Editing an antibody against a response regulator receiver domain

The target is a response regulator receiver domain-containing protein from Arcticibacter. Its site is a largely helical surface with an adjoining loop, where hydrophobic side chains lie among acidic ones.

Target sequence: MTKKVVIIERDRDILEVVSYILVDAGYAVSAIGPEDVTLEYIISEKPNLILLDVINISKEGTALCKAIKDNPELGKIPVVALSTHLKPQLIKETCADDVMKKPFDIDELLQIVEEHI

Starting antibody Fv: VH: QVQLVQSGAEVKKPGASVKLSCKASGYTFTDYGMNWVRQAPGQGLEWIGRIYPENGKTSYAQKFQGRATLTADESTSTAYMELSSLRSEDTAVYFCARNEIINGNNLFDYWGQGTLVTVSS VL: DIQMTQSPSSLSASVGDRVTITCRASQSIFIFLNWYQQKPGKAPKLLIYAASKLQSGVPSRFSGSGSGTDFTLTISSLQPEDFATYYCQQVLRKPPTFGQGTKVEIK

Antibody residues carry the prefix H: (heavy) or L: (light) and are numbered sequentially along each chain; target residues have no prefix. Each step edits the incumbent, the best design so far. All structures and outcomes here are computed predictions, untested by experiment.

Step 1 is H:Y52R + H:I101L. In CDR-H2, H:Tyr52 hydrogen-bonds to Asp105, while H:Ile101 in CDR-H3 rests on Pro103 and Phe104. The pair brings a predicted gain and becomes the incumbent. Arginine forms salt bridges with Asp105 and Glu108, and leucine adds contact with Asp105, although L:Lys94 loses its bridge to Asp107. Charge complementarity plausibly helps, but neither edit is isolated.

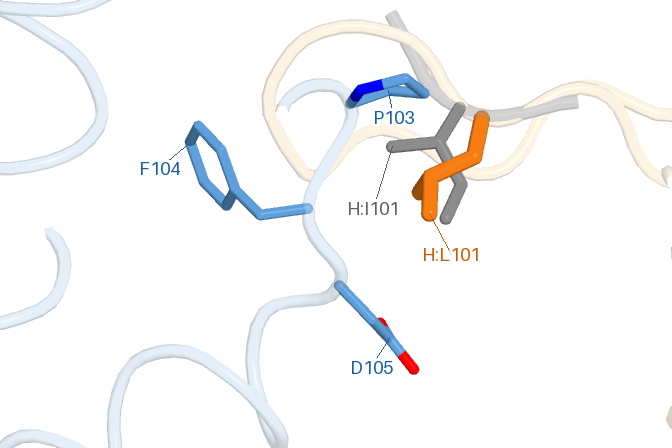
H:I101L beside Pro103, Phe104 and Asp105, with the old side chain gray, the new one orange and the target blue. Each close-up shows one of several predicted models, with close polar atoms joined by dashes; the text follows the consensus of the predictions, so the two can differ.

Step 2 is H:N106S + L:F30W + L:F32W. H:Asn106 in CDR-H3 grazes Asp105. In CDR-L1, L:Phe30 covers Val17 and Tyr20, and L:Phe32 meets Val17, Ile21 and Ile106. The calculation strongly disfavors the variant. No reliable pose emerges, perhaps because the tryptophans crowd the helix.

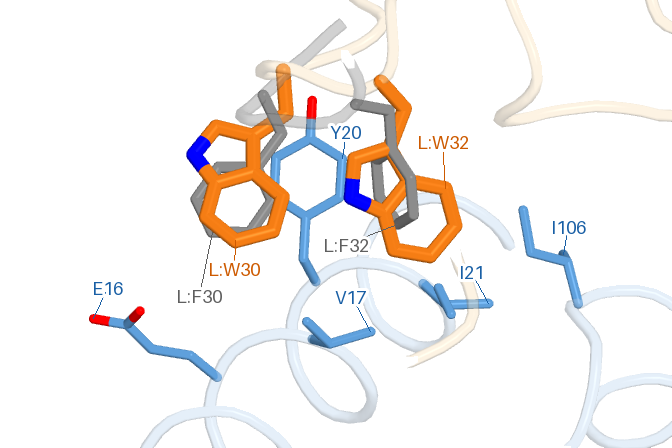
L:F30W + L:F32W near Val17, Tyr20, Ile21 and Ile106.

Step 3, H:R52E + L:F32V, replaces the arginine bridging Asp105 and Glu108 and the ring against Val17, Ile21 and Ile106. A large predicted loss follows, with no dependable pose. Glutamate probably repels the acids, and valine may underfill the hydrophobic patch.

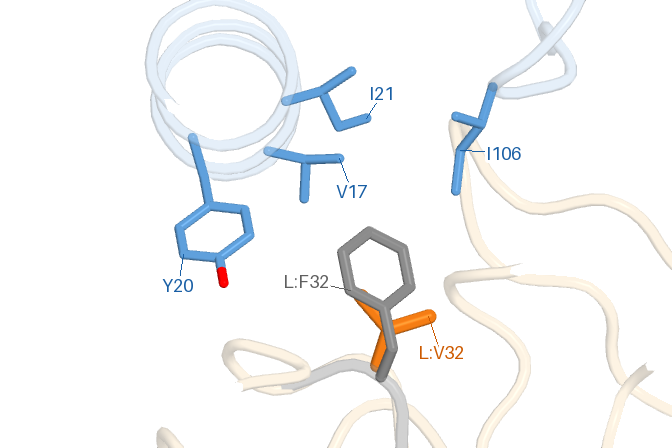
L:F32V near Val17, Tyr20, Ile21 and Ile106.

Step 4 is H:G104L + L:F30T. H:Gly104 in CDR-H3 shares a backbone hydrogen bond with Phe104, and L:Phe30 lies on Val17 and Tyr20. The pair is far inferior by the score. Its placement is uncertain, and either added loop bulk or the missing ring could be responsible.

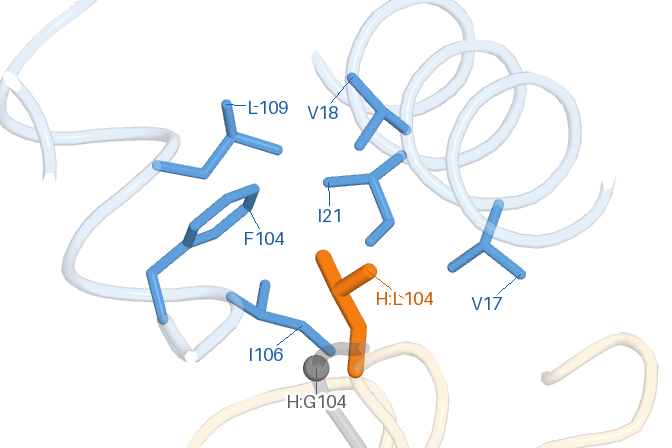
H:G104L near Val17, Val18, Phe104 and Ile106.

Step 5, H:L101Y, changes the leucine against Pro103, Phe104 and Asp105. The predicted loss is large, and the antibody cannot be placed reliably. A rigid aromatic ring may be too bulky beside this target loop.

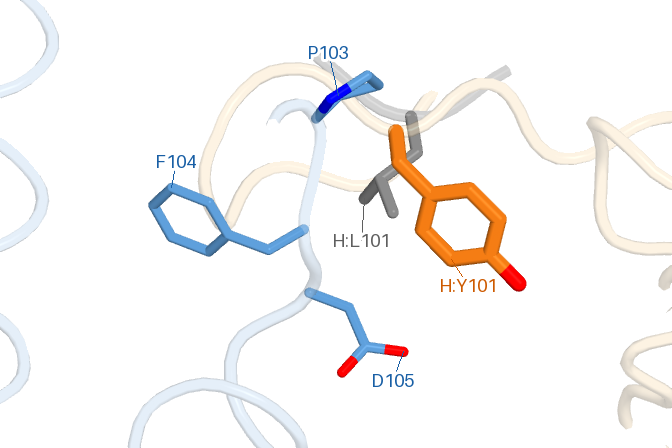
H:L101Y beside Pro103, Phe104 and Asp105.

Step 6 makes H:G104L alone, at the glycine bonded to the backbone of Phe104. The calculation favors it, and it is kept. Leucine reaches Val17, Val18, Phe104, Asp105 and Ile106, probably burying enough hydrophobic surface to offset the loss of H:Arg52's bridge to Asp105. This implicates L:F30T, alone or in combination, in step 4.

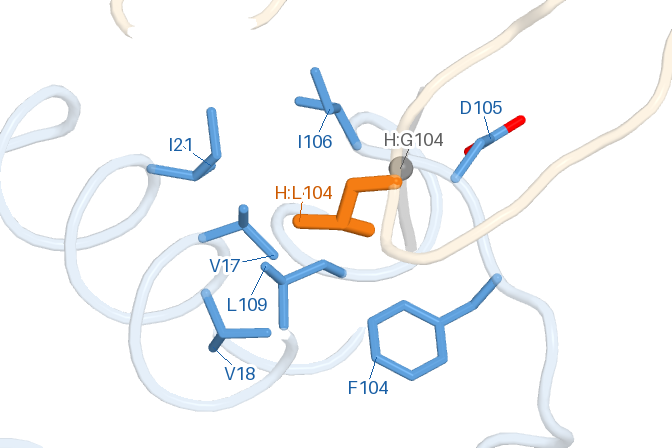
H:G104L among Val17, Val18, Phe104, Asp105 and Ile106.

Step 7, H:E100L, alters a CDR-H3 residue with no lasting target contact. The score is essentially unchanged, so the incumbent stays. Leucine also remains off the target, and contacts gained elsewhere, including the restored H:Arg52 bridge to Asp105, bring no net benefit.

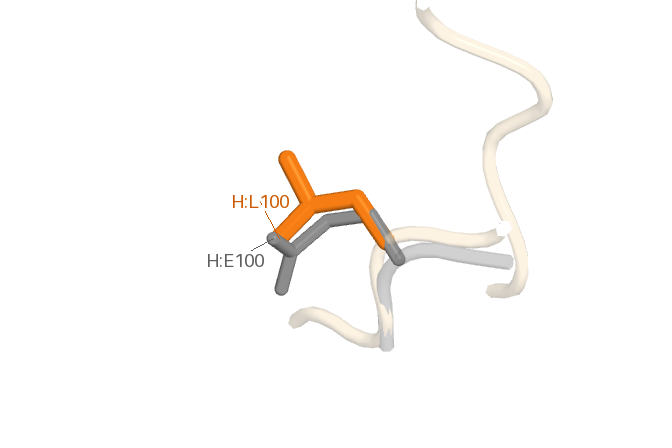
H:E100L, with no target residue close enough to draw.

Step 8 is L:S28W + L:F30L. In CDR-L1, L:Ser28 brushes Tyr20, while L:Phe30 now touches Glu16, Val17 and Tyr20. The result is a large predicted loss and an unresolved pose. Tryptophan may intrude, or leucine may substitute poorly for a flat ring.

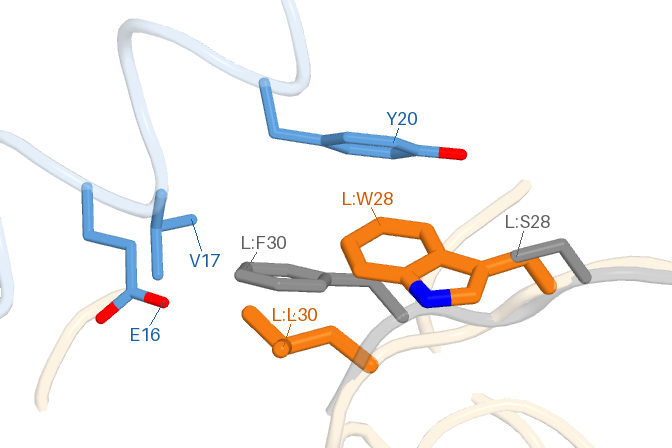
L:S28W + L:F30L near Glu16, Val17 and Tyr20.

Step 9 is H:L104I + L:L92G. H:Leu104 spans Val17, Val18 and Phe104 through Ile106; L:Leu92 in CDR-L3 skims Tyr20, Ile21 and Ile106. This variant is strongly disfavored by the calculation. The pose shifts, isoleucine retains only Val17 and Phe104, and glycine just grazes Ile106. Isoleucine's branching near the backbone and glycine's flexibility are both possible causes.

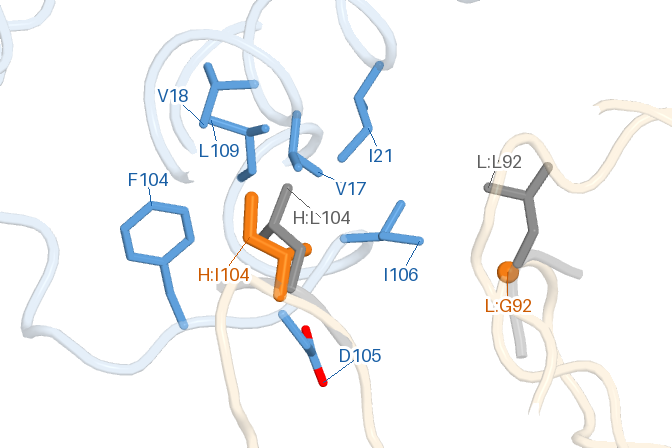
H:L104I + L:L92G near Val17, Ile21, Phe104 and Ile106.

Step 10 is H:L101I + L:F30Y + L:P96Y. H:Leu101 contacts Pro103 through Asp105, L:Phe30 contacts Glu16, Val17 and Tyr20, and L:Pro96 in CDR-L3 has no stable partner. The combination is inferior by the score. Isoleucine preserves the contacts and L:Tyr96 hydrogen-bonds to Asp107, but L:Tyr30 keeps only Tyr20 and L:Lys53 loses its salt bridge to Asp13. Those light-chain losses may outweigh the additions.

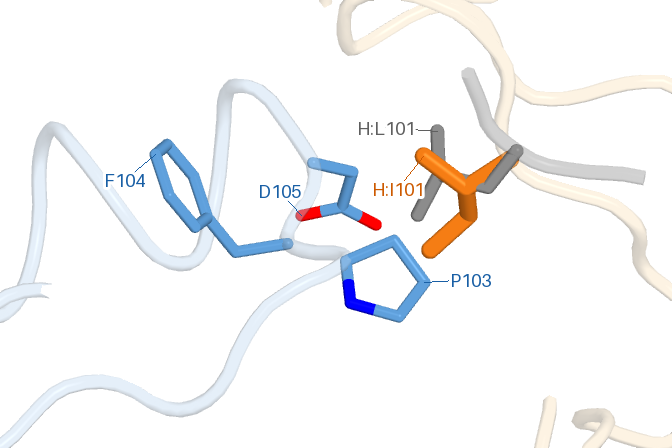
H:L101I beside Pro103, Phe104 and Asp105.

Step 11, H:L104S + L:I31T, replaces the leucine between Val18 and Phe104 and a CDR-L1 isoleucine touching Val17. It produces a large predicted loss without a trustworthy pose. Both edits bring hydroxyl groups toward nonpolar surface, where shedding water is probably costly.

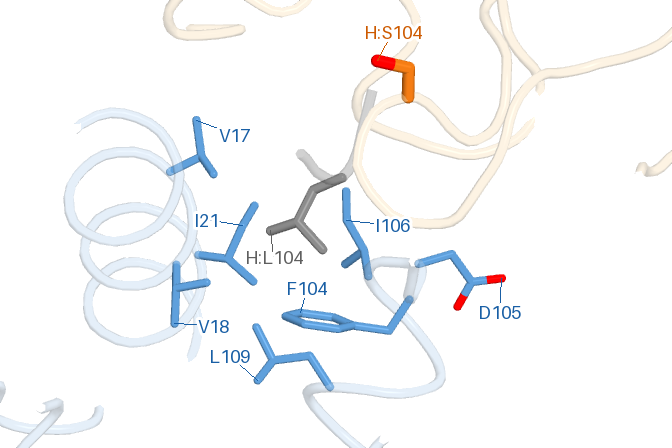
H:L104S laid onto the incumbent's pose, near Val17, Val18, Phe104 and Ile106.

Step 12, H:L101F, again edits the leucine on Pro103, Phe104 and Asp105. By the score it is far inferior. The ring misses Phe104, and L:Phe30 loses Val17. Together with step 5, this suggests that aromatic bulk fits poorly here, with or without a hydroxyl.

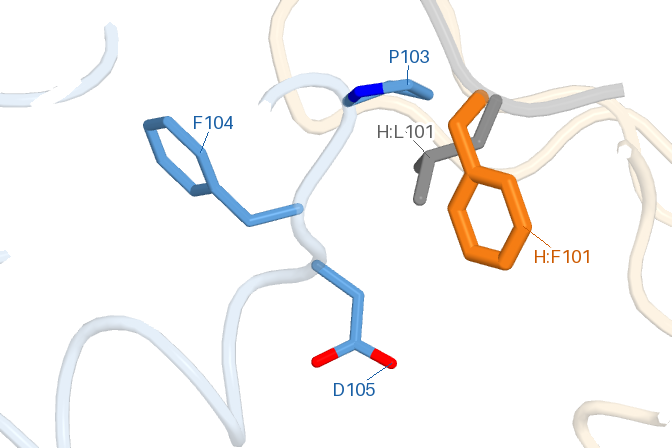
H:L101F beside Pro103, Phe104 and Asp105.

Step 13 is H:N105L + H:N106H + L:L92F. Neither CDR-H3 asparagine holds a steady contact, and L:Leu92 only skims Tyr20, Ile21 and Ile106. A predicted gain makes this the incumbent. Phenylalanine settles against all three, histidine contacts and hydrogen-bonds to Asp105, and H:Leu104 extends to Leu109. H:Leu105 stays off the target. Fuller packing and the new bond are likely contributors, though the edits cannot be separated.

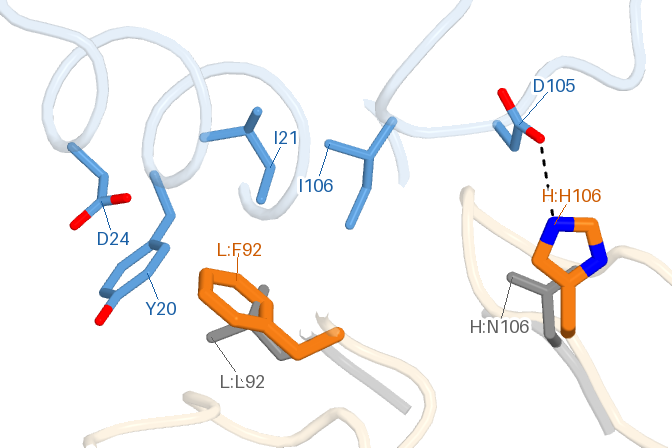
H:N106H + L:L92F near Tyr20, Ile21, Asp105 and Ile106.

Step 14, L:F32V + L:F92Q, exchanges two rings that share Ile21 and Ile106 and touch Val17 and Tyr20, respectively. The calculation disfavors it heavily and finds no convincing pose. A smaller side chain and a polar one probably cover this hydrophobic patch poorly.

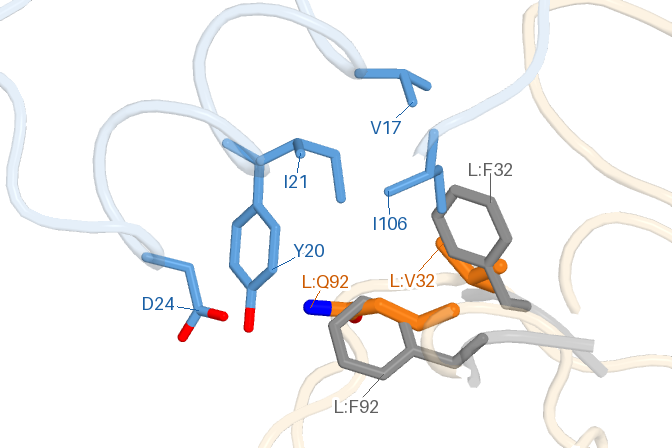
L:F32V + L:F92Q near Val17, Tyr20, Ile21 and Ile106.

Step 15 is H:R52H + H:L104N. H:Arg52 pairs with Glu108, and H:Leu104 sits among Val17, Val18, Phe104 through Ile106, and Leu109. The predicted loss is large, leaving the pose in doubt. Shorter, mostly neutral histidine may forfeit the salt bridge, while asparagine's amide may suit the nonpolar surroundings badly.

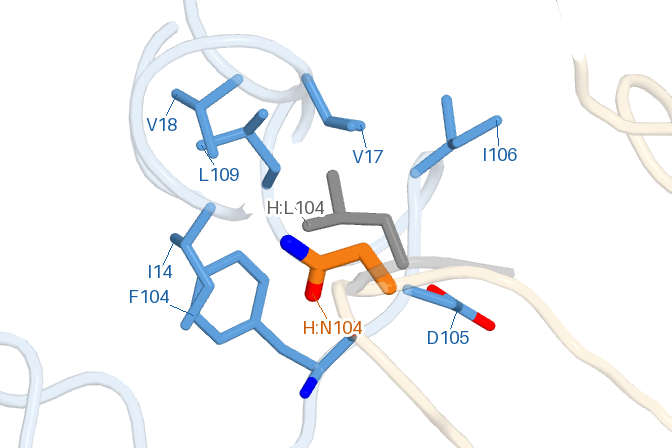
H:L104N laid onto the incumbent's pose, near Val17, Val18, Phe104 and Leu109.

Step 16, H:L104A + H:H106N, changes that same leucine and the histidine bonded to Asp105. The variant is about level by the score, and the incumbent stays. Alanine touches Phe104 and hydrogen-bonds to it through the backbone, while asparagine lets go of Asp105. Light-chain contacts rearrange, with L:Phe30 and L:Phe92 gaining Asp24 but losing some hydrophobic partners. The backbone bond and rearrangement may compensate, so leucine's bulk appears dispensable in this setting.

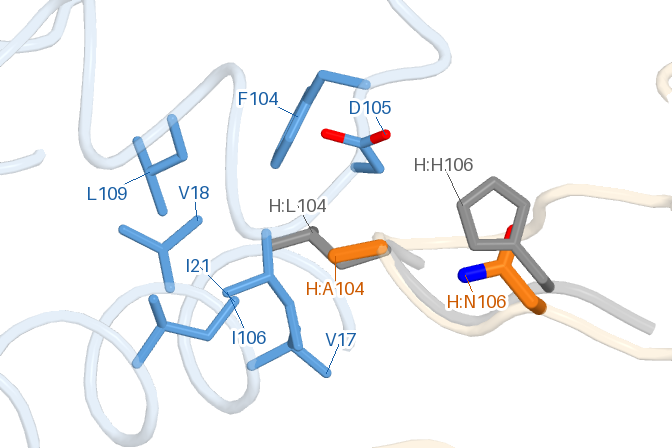
H:L104A + H:H106N near Val17, Phe104, Asp105 and Ile106.

Step 17 is H:N99D + H:L101I. H:Asn99 in CDR-H3 has no persistent target contact, and H:Leu101 lies against Pro103, Phe104 and Asp105. The pair is superior by the score and is carried forward. Aspartate makes no steady contact either, and isoleucine keeps just Pro103 and Phe104. These contacts do not explain the gain.

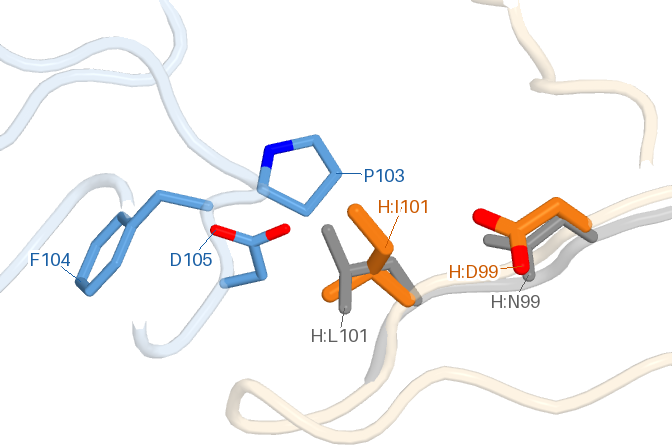
H:N99D + H:L101I with Pro103, Phe104 and Asp105.

The best design overall is this incumbent, a large predicted gain over the start with a confidently modelled interface. It carries H:Y52R + H:N99D + H:G104L + H:N105L + H:N106H + L:L92F, and H:Ile101 is back as it began.

Final design: VH: QVQLVQSGAEVKKPGASVKLSCKASGYTFTDYGMNWVRQAPGQGLEWIGRIRPENGKTSYAQKFQGRATLTADESTSTAYMELSSLRSEDTAVYFCARDEIINLLHLFDYWGQGTLVTVSS VL: DIQMTQSPSSLSASVGDRVTITCRASQSIFIFLNWYQQKPGKAPKLLIYAASKLQSGVPSRFSGSGSGTDFTLTISSLQPEDFATYYCQQVFRKPPTFGQGTKVEIK

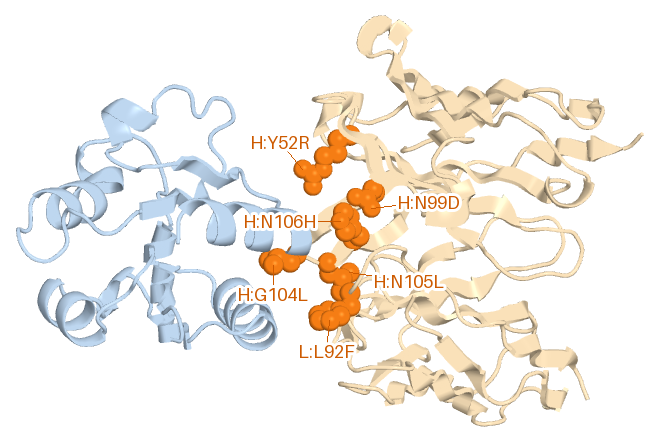
The final complex, with the target pale blue, the antibody pale orange and side chains changed from the start as orange spheres.

Against this target, the predictions favor a hydrophobic center with complementary polar edges. L:Phe30, L:Phe32 and L:Phe92 together cover Val17, Tyr20, Ile21 and Ile106. Pro103 and Phe104 suit an aliphatic isoleucine or leucine at H:101. Leucine at H:104 is the only edit with an isolated predicted gain, although alanine is tolerated in one combination. At the edges, H:Arg52 meets Glu108, H:His106 bonds to Asp105, and H:Glu54 pairs with Lys101.

The clearest thing to avoid is an aromatic ring at H:101. The predictions also disfavor polar side chains at H:104, giving up the positive charge at H:52, and replacing the light chain's three interface phenylalanines, though these lessons rest on combined edits and are less certain.